Biochemist: The target is a helix-turn-helix domain protein from Rhodobacterales, with the sequence MKSFQNVQNGRSPNSPEMMDRNMRPSEAASYTGLSESTLAKLRMRHKRDHGPRYIKISGCVIYRRSDLDDWMDQHVVGGAGK

The starting antibody Fv is VH: QVQLVQSGAEVKKPGSSVKVSCKASGGTEKGYSDSWVRQAPGQGLEWMGSIGVNRGEKNYAQKFQGRVTITADESTSTAYMELSSLRSEDTAVYYCARFNGLAFDHWGQGTLVTVSS VL: DIQMTQSPSSVSASVGDRVTITCRASQGVDNELNWYQQKPGKAPKLLIYAASTLQSGVPSRFSGSGSGTDFTLTISSLQPEDFATYYCQQDYDMFTFGQGTKVEIK

Predicted structure:
Amino acid sequence: MKSFQNVQNGRSPNSPEMMDRNMRPSEAASYTGLSESTLAKLRMRHKRDHGPRYIKISGCVIYRRSDLDDWMDQHVVGGAGK
Amino acid sequence: QVQLVQSGAEVKKPGSSVKVSCKASGGTEKGYSDSWVRQAPGQGLEWMGSIGVNRGEKNYAQKFQGRVTITADESTSTAYMELSSLRSEDTAVYYCARFNGLAFDHWGQGTLVTVSS
Amino acid sequence: DIQMTQSPSSVSASVGDRVTITCRASQGVDNELNWYQQKPGKAPKLLIYAASTLQSGVPSRFSGSGSGTDFTLTISSLQPEDFATYYCQQDYDMFTFGQGTKVEIK
Repeated sequence: MKSFQNVQNGRSPNSPEMMDRNMRPSEAASYTGLSESTLAKLRMRHKRDHGPRYIKISGCVIYRRSDLDDWMDQHVVGGAGK
Repeated sequence: QVQLVQSGAEVKKPGSSVKVSCKASGGTEKGYSDSWVRQAPGQGLEWMGSIGVNRGEKNYAQKFQGRVTITADESTSTAYMELSSLRSEDTAVYYCARFNGLAFDHWGQGTLVTVSS
Repeated sequence: DIQMTQSPSSVSASVGDRVTITCRASQGVDNELNWYQQKPGKAPKLLIYAASTLQSGVPSRFSGSGSGTDFTLTISSLQPEDFATYYCQQDYDMFTFGQGTKVEIK
């Protein structure tokens, strides 16, 4: 349902719409610091409920930066102090 | 930590169905288990199927396709597994278990289902 | 389906012994291999995930190794509480368990 985005995030002067991007798997791997193989495994049917949301159009996989950020935020360890 | 508490033992006749529940409590995670695993007496563990805790997508082991139905009720934090057309070889302990993306790190206490005439 | 075959089916051992259990996958599963301990009447307990990563709270005498098709669980010095059945489980494509290895008192 909802992620841990209930905190009113202090978004930069750039709006979310202006900063959001469509990324191919290779760009998403660079952005997240994960391998393309890891992202692909997270798209497998038995695991994709635990991976980032993605868009599939005509067999092409696309990630939005906001979906990757939301997913990574769920995996933060050590609290929100920094 | 999340706890998974299952419904009690059941005795069933061949040809009938059984529905086992698994209620999640405690913790901050979503409120239902995502997999069901059974174990016949003296035997190993056998994954039956899953329902995605975030998206509701169902996956079933080939062996149980057509006989097992896994559902969840988010409002009560409860998952259900229904197995139909029961046979004596379905006598087993049925576990709910949560897959965290890496492993099954939380398990219910198990529900004994006995199928006998 | 990916079949997981454990060896041996059982082992008789004494406290203090080093115990080694192997698990073979019918096809490559990278490092997506987990180990569980189960005592009679209890649910399984996760020991190791991702082939070699120890679950929080699990004693360091347990270790896992391997990748691809061949995996090993090692208990470096068997303790009284380690007499149990151990299962490997792959999560590369759906989920399948090995048939189990029972470690019992000699």

Structural biologist: All structures and effects on binding here are a prediction model's informed guesses, not measurements.

Biochemist: Numbering each chain sequentially, the first mutation is VL F95D in CDR-L3, where Phe95 packs against target His46. Would this mutant be preferred over the starting design?

Structural biologist: No, the start is predicted to bind far better. The mutant has no reliable docked position, probably because a small, charged aspartate cannot replace an aromatic face against the histidine.

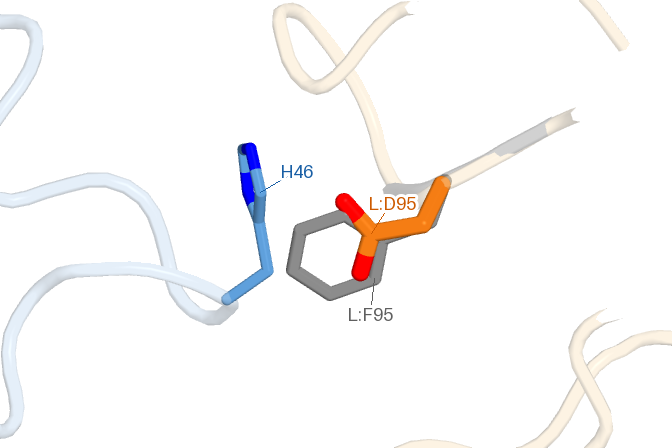
VL F95D overlaid on the earlier pose near target His46, with the old side chain gray, the new one orange and target residues blue. Dashes in these pictures mark polar contacts in a single prediction; the text goes by what most predictions agree on, which may be fewer bonds.

Biochemist: In CDR-H2, VH Arg55 hydrogen-bonds with target Arg48 and Asp49. In CDR-H3, VH Phe99 packs on target Lys47, and its backbone bonds to His50. How do R55A and F99P together affect recognition?

Structural biologist: Predicted recognition suffers greatly, and no convincing complex forms. Alanine lacks arginine's reach and proline restricts the backbone, but this pair alone cannot apportion the blame.

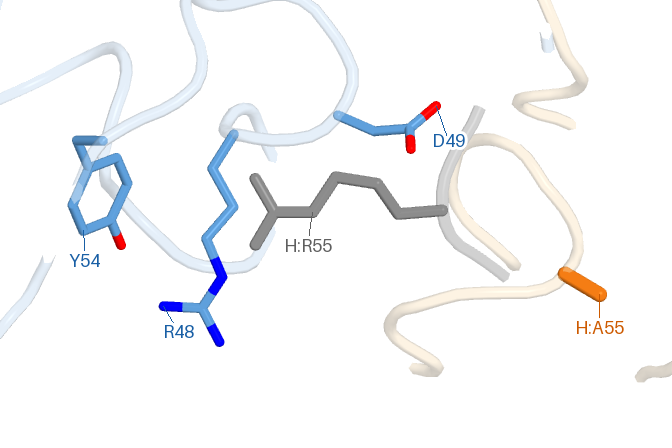
VH R55A overlaid on the earlier pose, with target Arg48, Asp49 and Tyr54.

Biochemist: Is binding preserved with VL F95V, again replacing the ring against target His46?

Structural biologist: No, predicted binding is reduced, though less severely than with aspartate. The docking is again uncertain. Hydrophobicity alone seems insufficient here, as valine lacks the ring's length and flat surface.

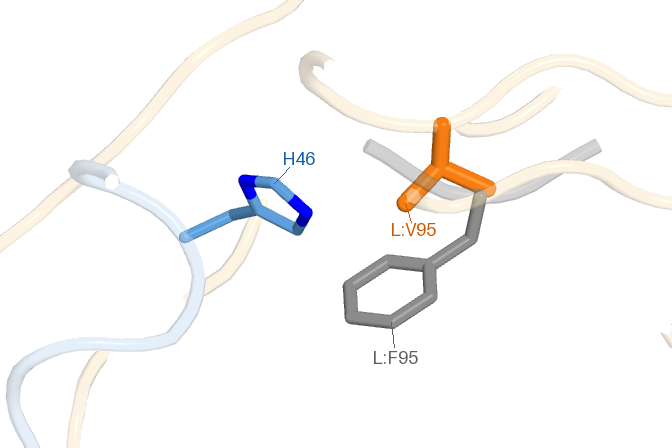
VL F95V beside target His46.

Biochemist: VH Glu57 in CDR-H2 forms a salt bridge with target Arg48. VL Asp91 in CDR-L3 forms one with Lys47, and its backbone bonds to His46 and Lys47. Would a mutant with VH E57R and VL D91Y beat the working design?

Structural biologist: Probably not; it is predicted to fall far short, with no dependable pose. Both acids facing this basic patch are gone, and Arg57 might repel target Arg48. Their separate costs are unknown.

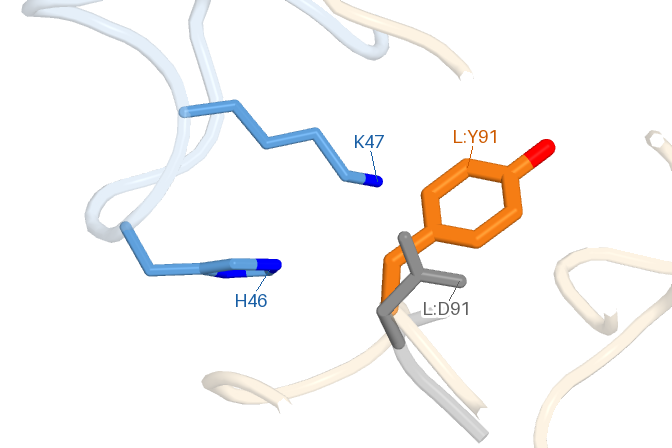
VL D91Y with target His46 and Lys47.

Biochemist: VL Asp30 in CDR-L1 makes a salt bridge with target Lys41. Is D30T bad news for binding?

Structural biologist: Neither good nor bad, by prediction, so Asp30 stays. Threonine hydrogen-bonds to the same lysine. A polar partner may suffice because VL Glu32 also offers Lys41 a negative charge.

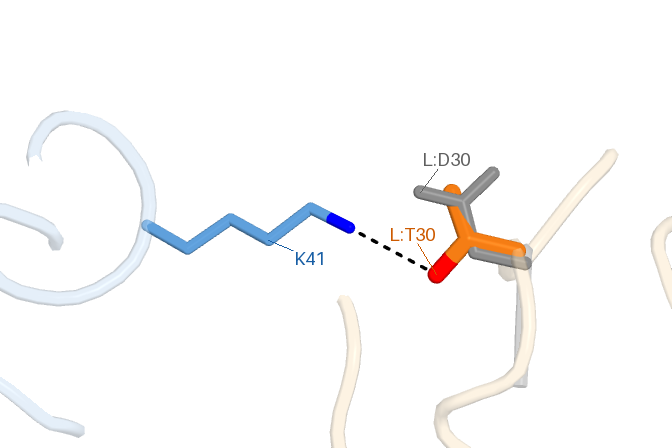
VL D30T beside target Lys41.

Biochemist: Does binding get worse or better with VH F99P alone, at the residue contacting target Lys47 and His50?

Structural biologist: Worse, the model suggests, and the Fv cannot be placed with confidence. Proline removes the aromatic ring and the backbone NH, and may distort CDR-H3. The drop is smaller than with R55A included, hinting that Arg55 matters too.

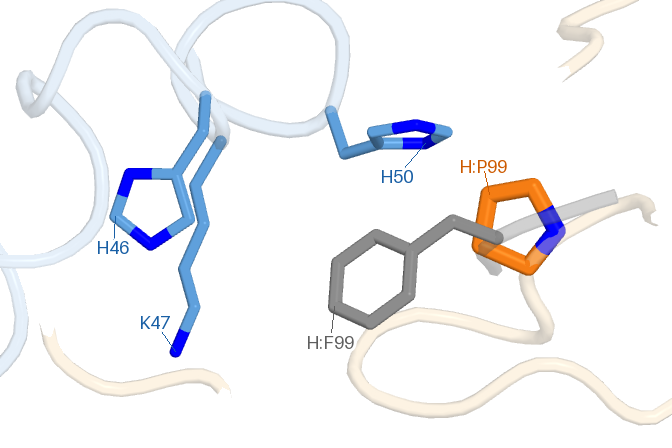
VH F99P overlaid on the earlier pose, with target His46, Lys47 and His50.

Biochemist: VH Asn100 in CDR-H3 only grazes target His50. Would N100Q be preferred?

Structural biologist: No, the working design is expected to bind better, and the mutant's placement is unclear. So faint a contact doesn't explain the loss. Perhaps asparagine supports the loop's shape in a way the longer glutamine cannot.

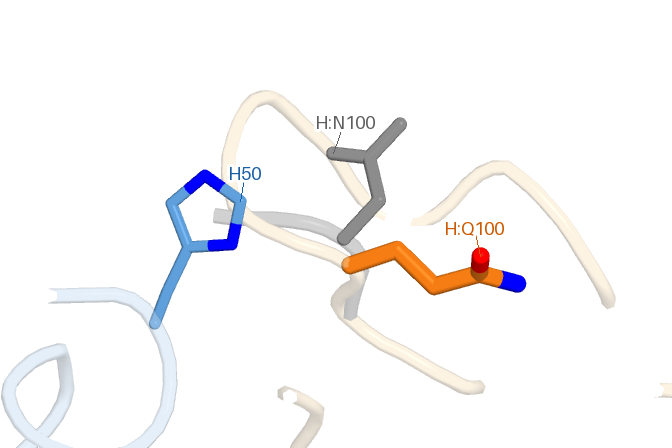
VH N100Q near target His50.

Biochemist: Next door, VH Gly101 brushes target Lys47 and His50. What does G101A do to recognition?

Structural biologist: Predicted recognition improves, and Ala101 joins the working design. It packs against His50, so the added methyl probably fills a small gap. It may also steady the loop.

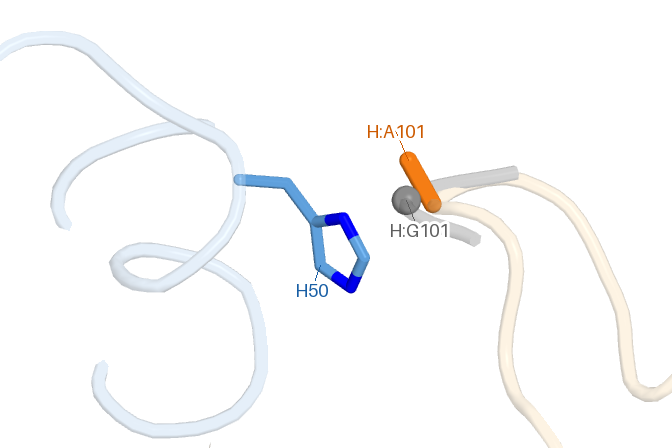
VH G101A beside target His50.

Biochemist: VH Thr28 in CDR-H1 has no consistent contact with the target. Is binding preserved with T28R?

Structural biologist: Preserved and improved, in the prediction, so we carry it forward. Arg28 makes no lasting contact either, but hydrogen bonds appear elsewhere: VH Ser33 to target His50, VH Asn54 to Gln74, and VH Arg55 to the backbone of Asp49. The effect looks indirect, and its cause is unclear.

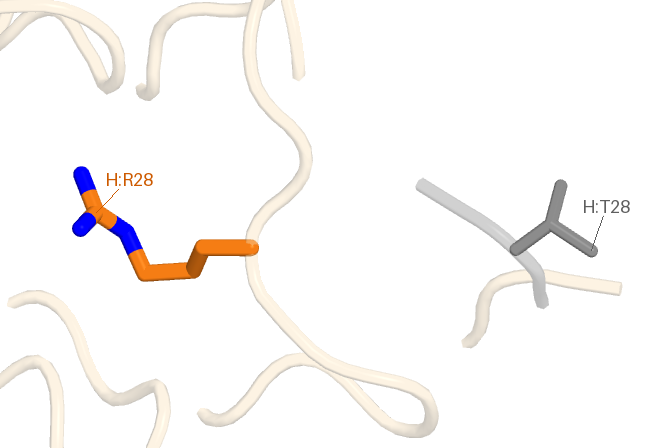
VH T28R with the old binder overlaid on the new pose and no target residue close enough to draw.

Biochemist: VH Arg55 now hydrogen-bonds to the backbones of target Arg48, Asp49 and Gly51, and packs on Asp49 and Arg53. Would R55L beat the working design?

Structural biologist: Probably not; predicted binding falls far short. Leucine packs on Arg48 and Asp49 and keeps a backbone bond to Asp49, but its side chain cannot hydrogen-bond. VH Asn54 also loses its bond to Gln74, and VH Glu57 its bond to Asp49. Arginine's polar tip appears to anchor CDR-H2 on the target's backbone carbonyls.

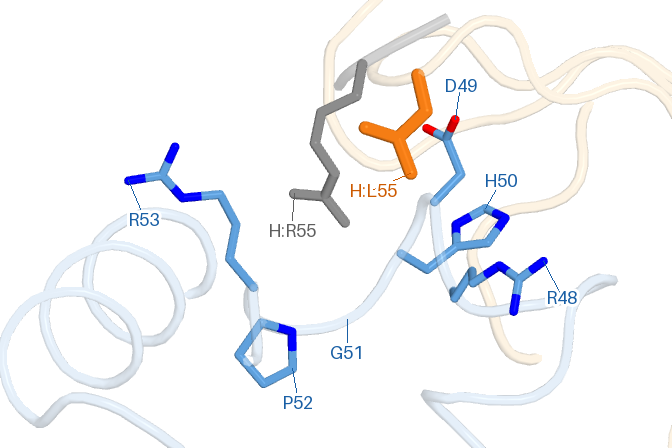
VH R55L with target Arg48 through Arg53.

Biochemist: VH Gly52 in CDR-H2 makes only glancing contact with target Asp49. Is G52L bad news?

Structural biologist: Yes, very bad news for predicted binding, with no credible docking. The following VH residues, Val53 to Arg55, hold Asp49 through their backbone, and a bulky leucine probably obstructs that close approach.

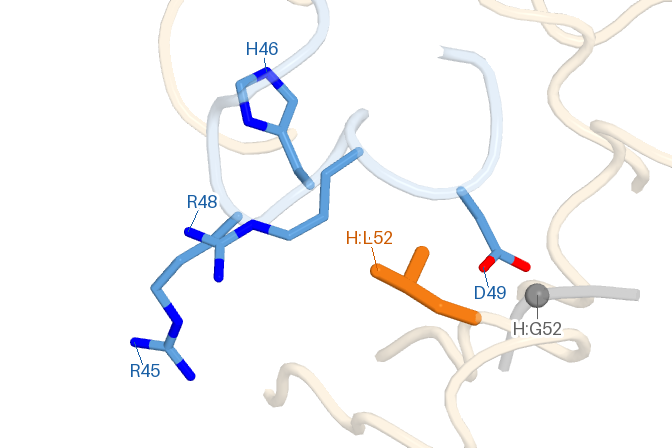
VH G52L with target Arg45, His46, Arg48 and Asp49.

Biochemist: VH Gly31 in CDR-H1 has a backbone bond to target His50, while VH Phe99 packs on Lys47 and His50. Does binding get worse or better with G31V plus F99Y?

Structural biologist: Better, according to the model, and both enter the working design. Val31 packs on target His50, Gln74 and His75 in place of the backbone bond, and Tyr99 keeps phenylalanine's partners. VH Ser33 gains packing on His50, VL Asp93 on Met44 and VL Met94 on Arg45, while VL Asp91 loses some contact with Lys47 and VH Gly56 its bond to Asp49. Valine's wider footprint is a plausible reason, but neither mutation is isolated.

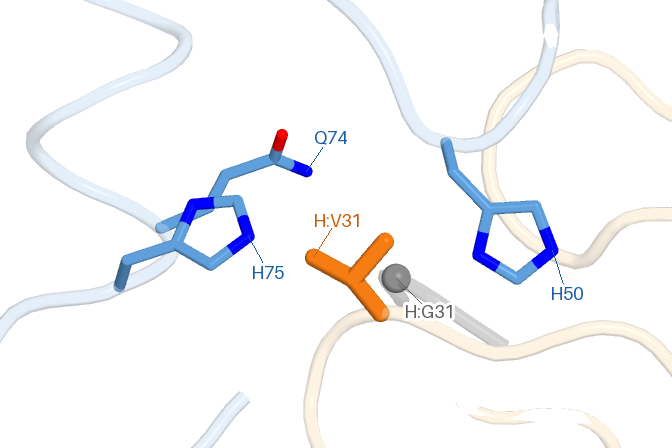
VH G31V with target His50, Gln74 and His75.

Biochemist: Take VH N100K, at the residue skimming target His50, with VL F95Y, at the ring against His46. Would that be preferred?

Structural biologist: No, the working design is predicted to bind far better, and the mutant finds no trustworthy pose. Lysine brings positive charge toward a basic surface, and tyrosine's hydroxyl may not fit. Either could be responsible.

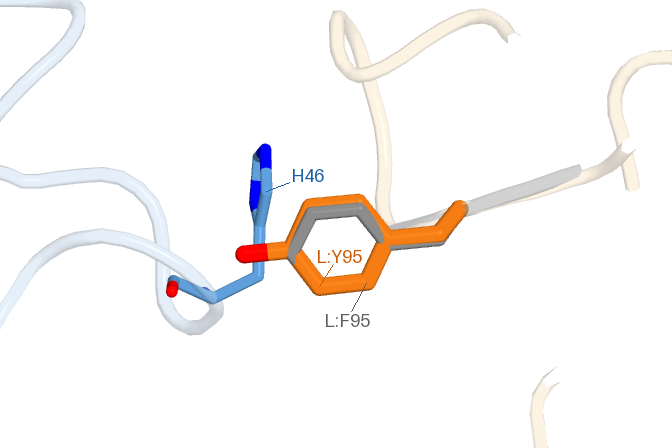
VL F95Y overlaid on the earlier pose beside target His46.

Biochemist: VH Lys30 in CDR-H1 hardly reaches target Gln74. How does K30L affect recognition?

Structural biologist: Recognition suffers badly in the prediction. Leu30 has no stable target contact, and neighbouring VH Val31 loses its packing on His50, Gln74 and His75. VL Asp91 and Met94 gain contacts with target Lys47 and His46, respectively, apparently without compensating. Lys30 may help position its loop.

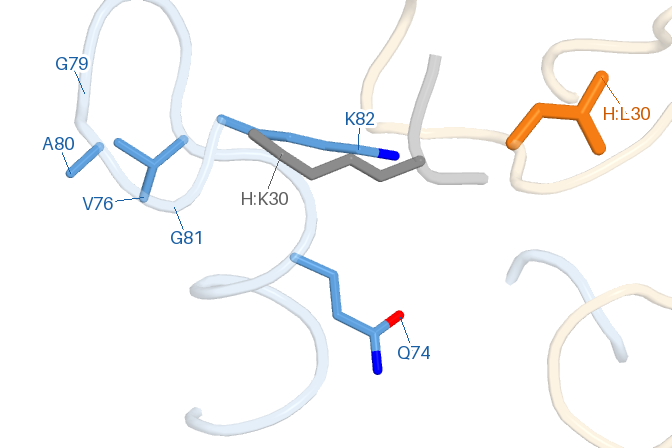
VH K30L with target Gln74, Val76 and Gly79 through Lys82.

Biochemist: VH Tyr99 rests against target Lys47 and His50. Is binding preserved with Y99W?

Structural biologist: No, predicted binding is greatly reduced. Tryptophan keeps His50 but loses Lys47, and VH Glu57 loses its backbone bond to Asp49, although VL Asp91 and Met94 gain contacts. The double ring is probably too large for a site that suits phenylalanine or tyrosine.

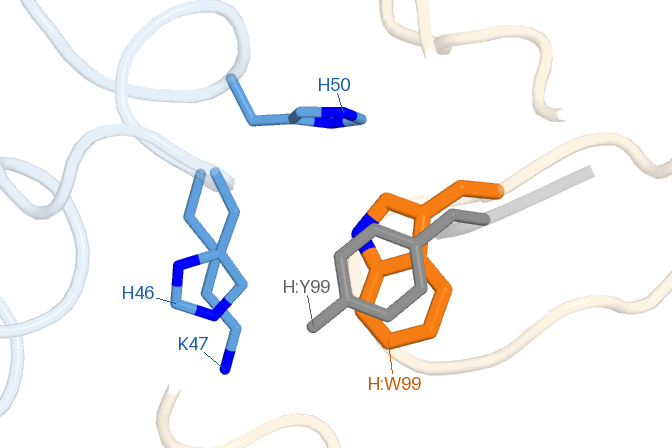
VH Y99W with target His46, Lys47 and His50.

Biochemist: Would VH K30D, reversing the charge at that marginal contact with target Gln74, beat the working design?

Structural biologist: Probably not; it is computed to fall far short. Asp30 stays out of regular contact, and VH Val31 again loses its packing. It gains a backbone bond to target His50, while VH Tyr32 packs on His50 and VH Asn54 on Asp49. Since leucine also dislodges Val31, losing lysine's length or charge seems a likelier cause than adding an acid.

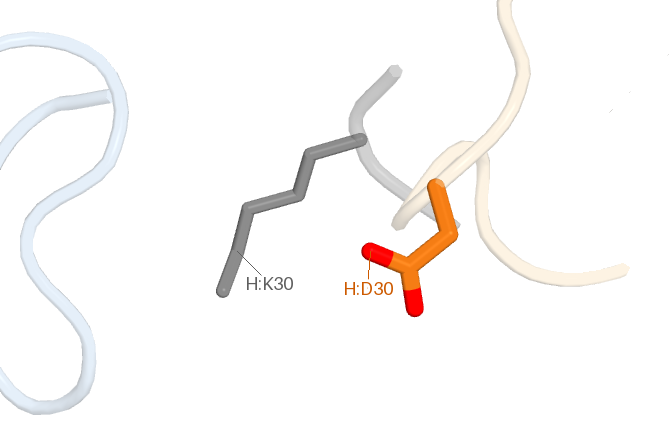
VH K30D with the old binder overlaid on the new pose and no target residue near enough to draw.

Biochemist: Which design comes out best overall?

Structural biologist: The one with VH T28R, G31V, F99Y and G101A and an unchanged VL. It is predicted to bind far better than the start, with moderate confidence in the interface. Its sequence is VH: QVQLVQSGAEVKKPGSSVKVSCKASGGREKVYSDSWVRQAPGQGLEWMGSIGVNRGEKNYAQKFQGRVTITADESTSTAYMELSSLRSEDTAVYYCARYNALAFDHWGQGTLVTVSS VL: DIQMTQSPSSVSASVGDRVTITCRASQGVDNELNWYQQKPGKAPKLLIYAASTLQSGVPSRFSGSGSGTDFTLTISSLQPEDFATYYCQQDYDMFTFGQGTKVEIK

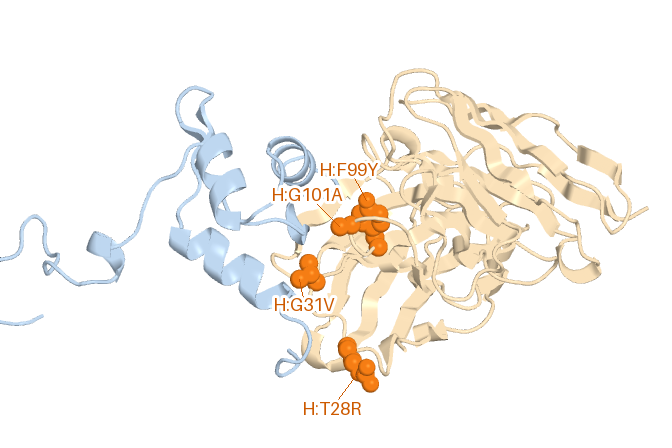
The final complex, with the target pale blue, the binder pale orange and side chains that differ from the start as orange spheres.

Biochemist: What does this target want from a binder?

Structural biologist: The predictions favor a close fit around the target's basic stretch from Arg45 to His50, with acids facing its positive charges: VH Glu57 at Arg48, VL Asp91 at Lys47, and VL Glu32 at Lys41 and Lys47. VL position 30 accepts threonine as well as aspartate.

The target's histidines suit snug packing. His46 favors VL Phe95, while His50 takes phenylalanine or tyrosine at VH 99 and a small alanine at VH 101. VH Val31, introduced together with Tyr99, extends that patch to Gln74 and His75.

Around target Asp49, the predictions favor CDR-H2 backbone hydrogen bonds, with glycine at VH 52 leaving room and arginine at VH 55 bonding to the target's backbone. They also favor VH Arg28, Lys30 and Asn100, despite little or no direct contact.

They argue against a smaller side chain at VL 95, bulk at VH 52, leucine at VH 55, proline or tryptophan at VH 99, and replacing VH Glu57 and VL Asp91 together.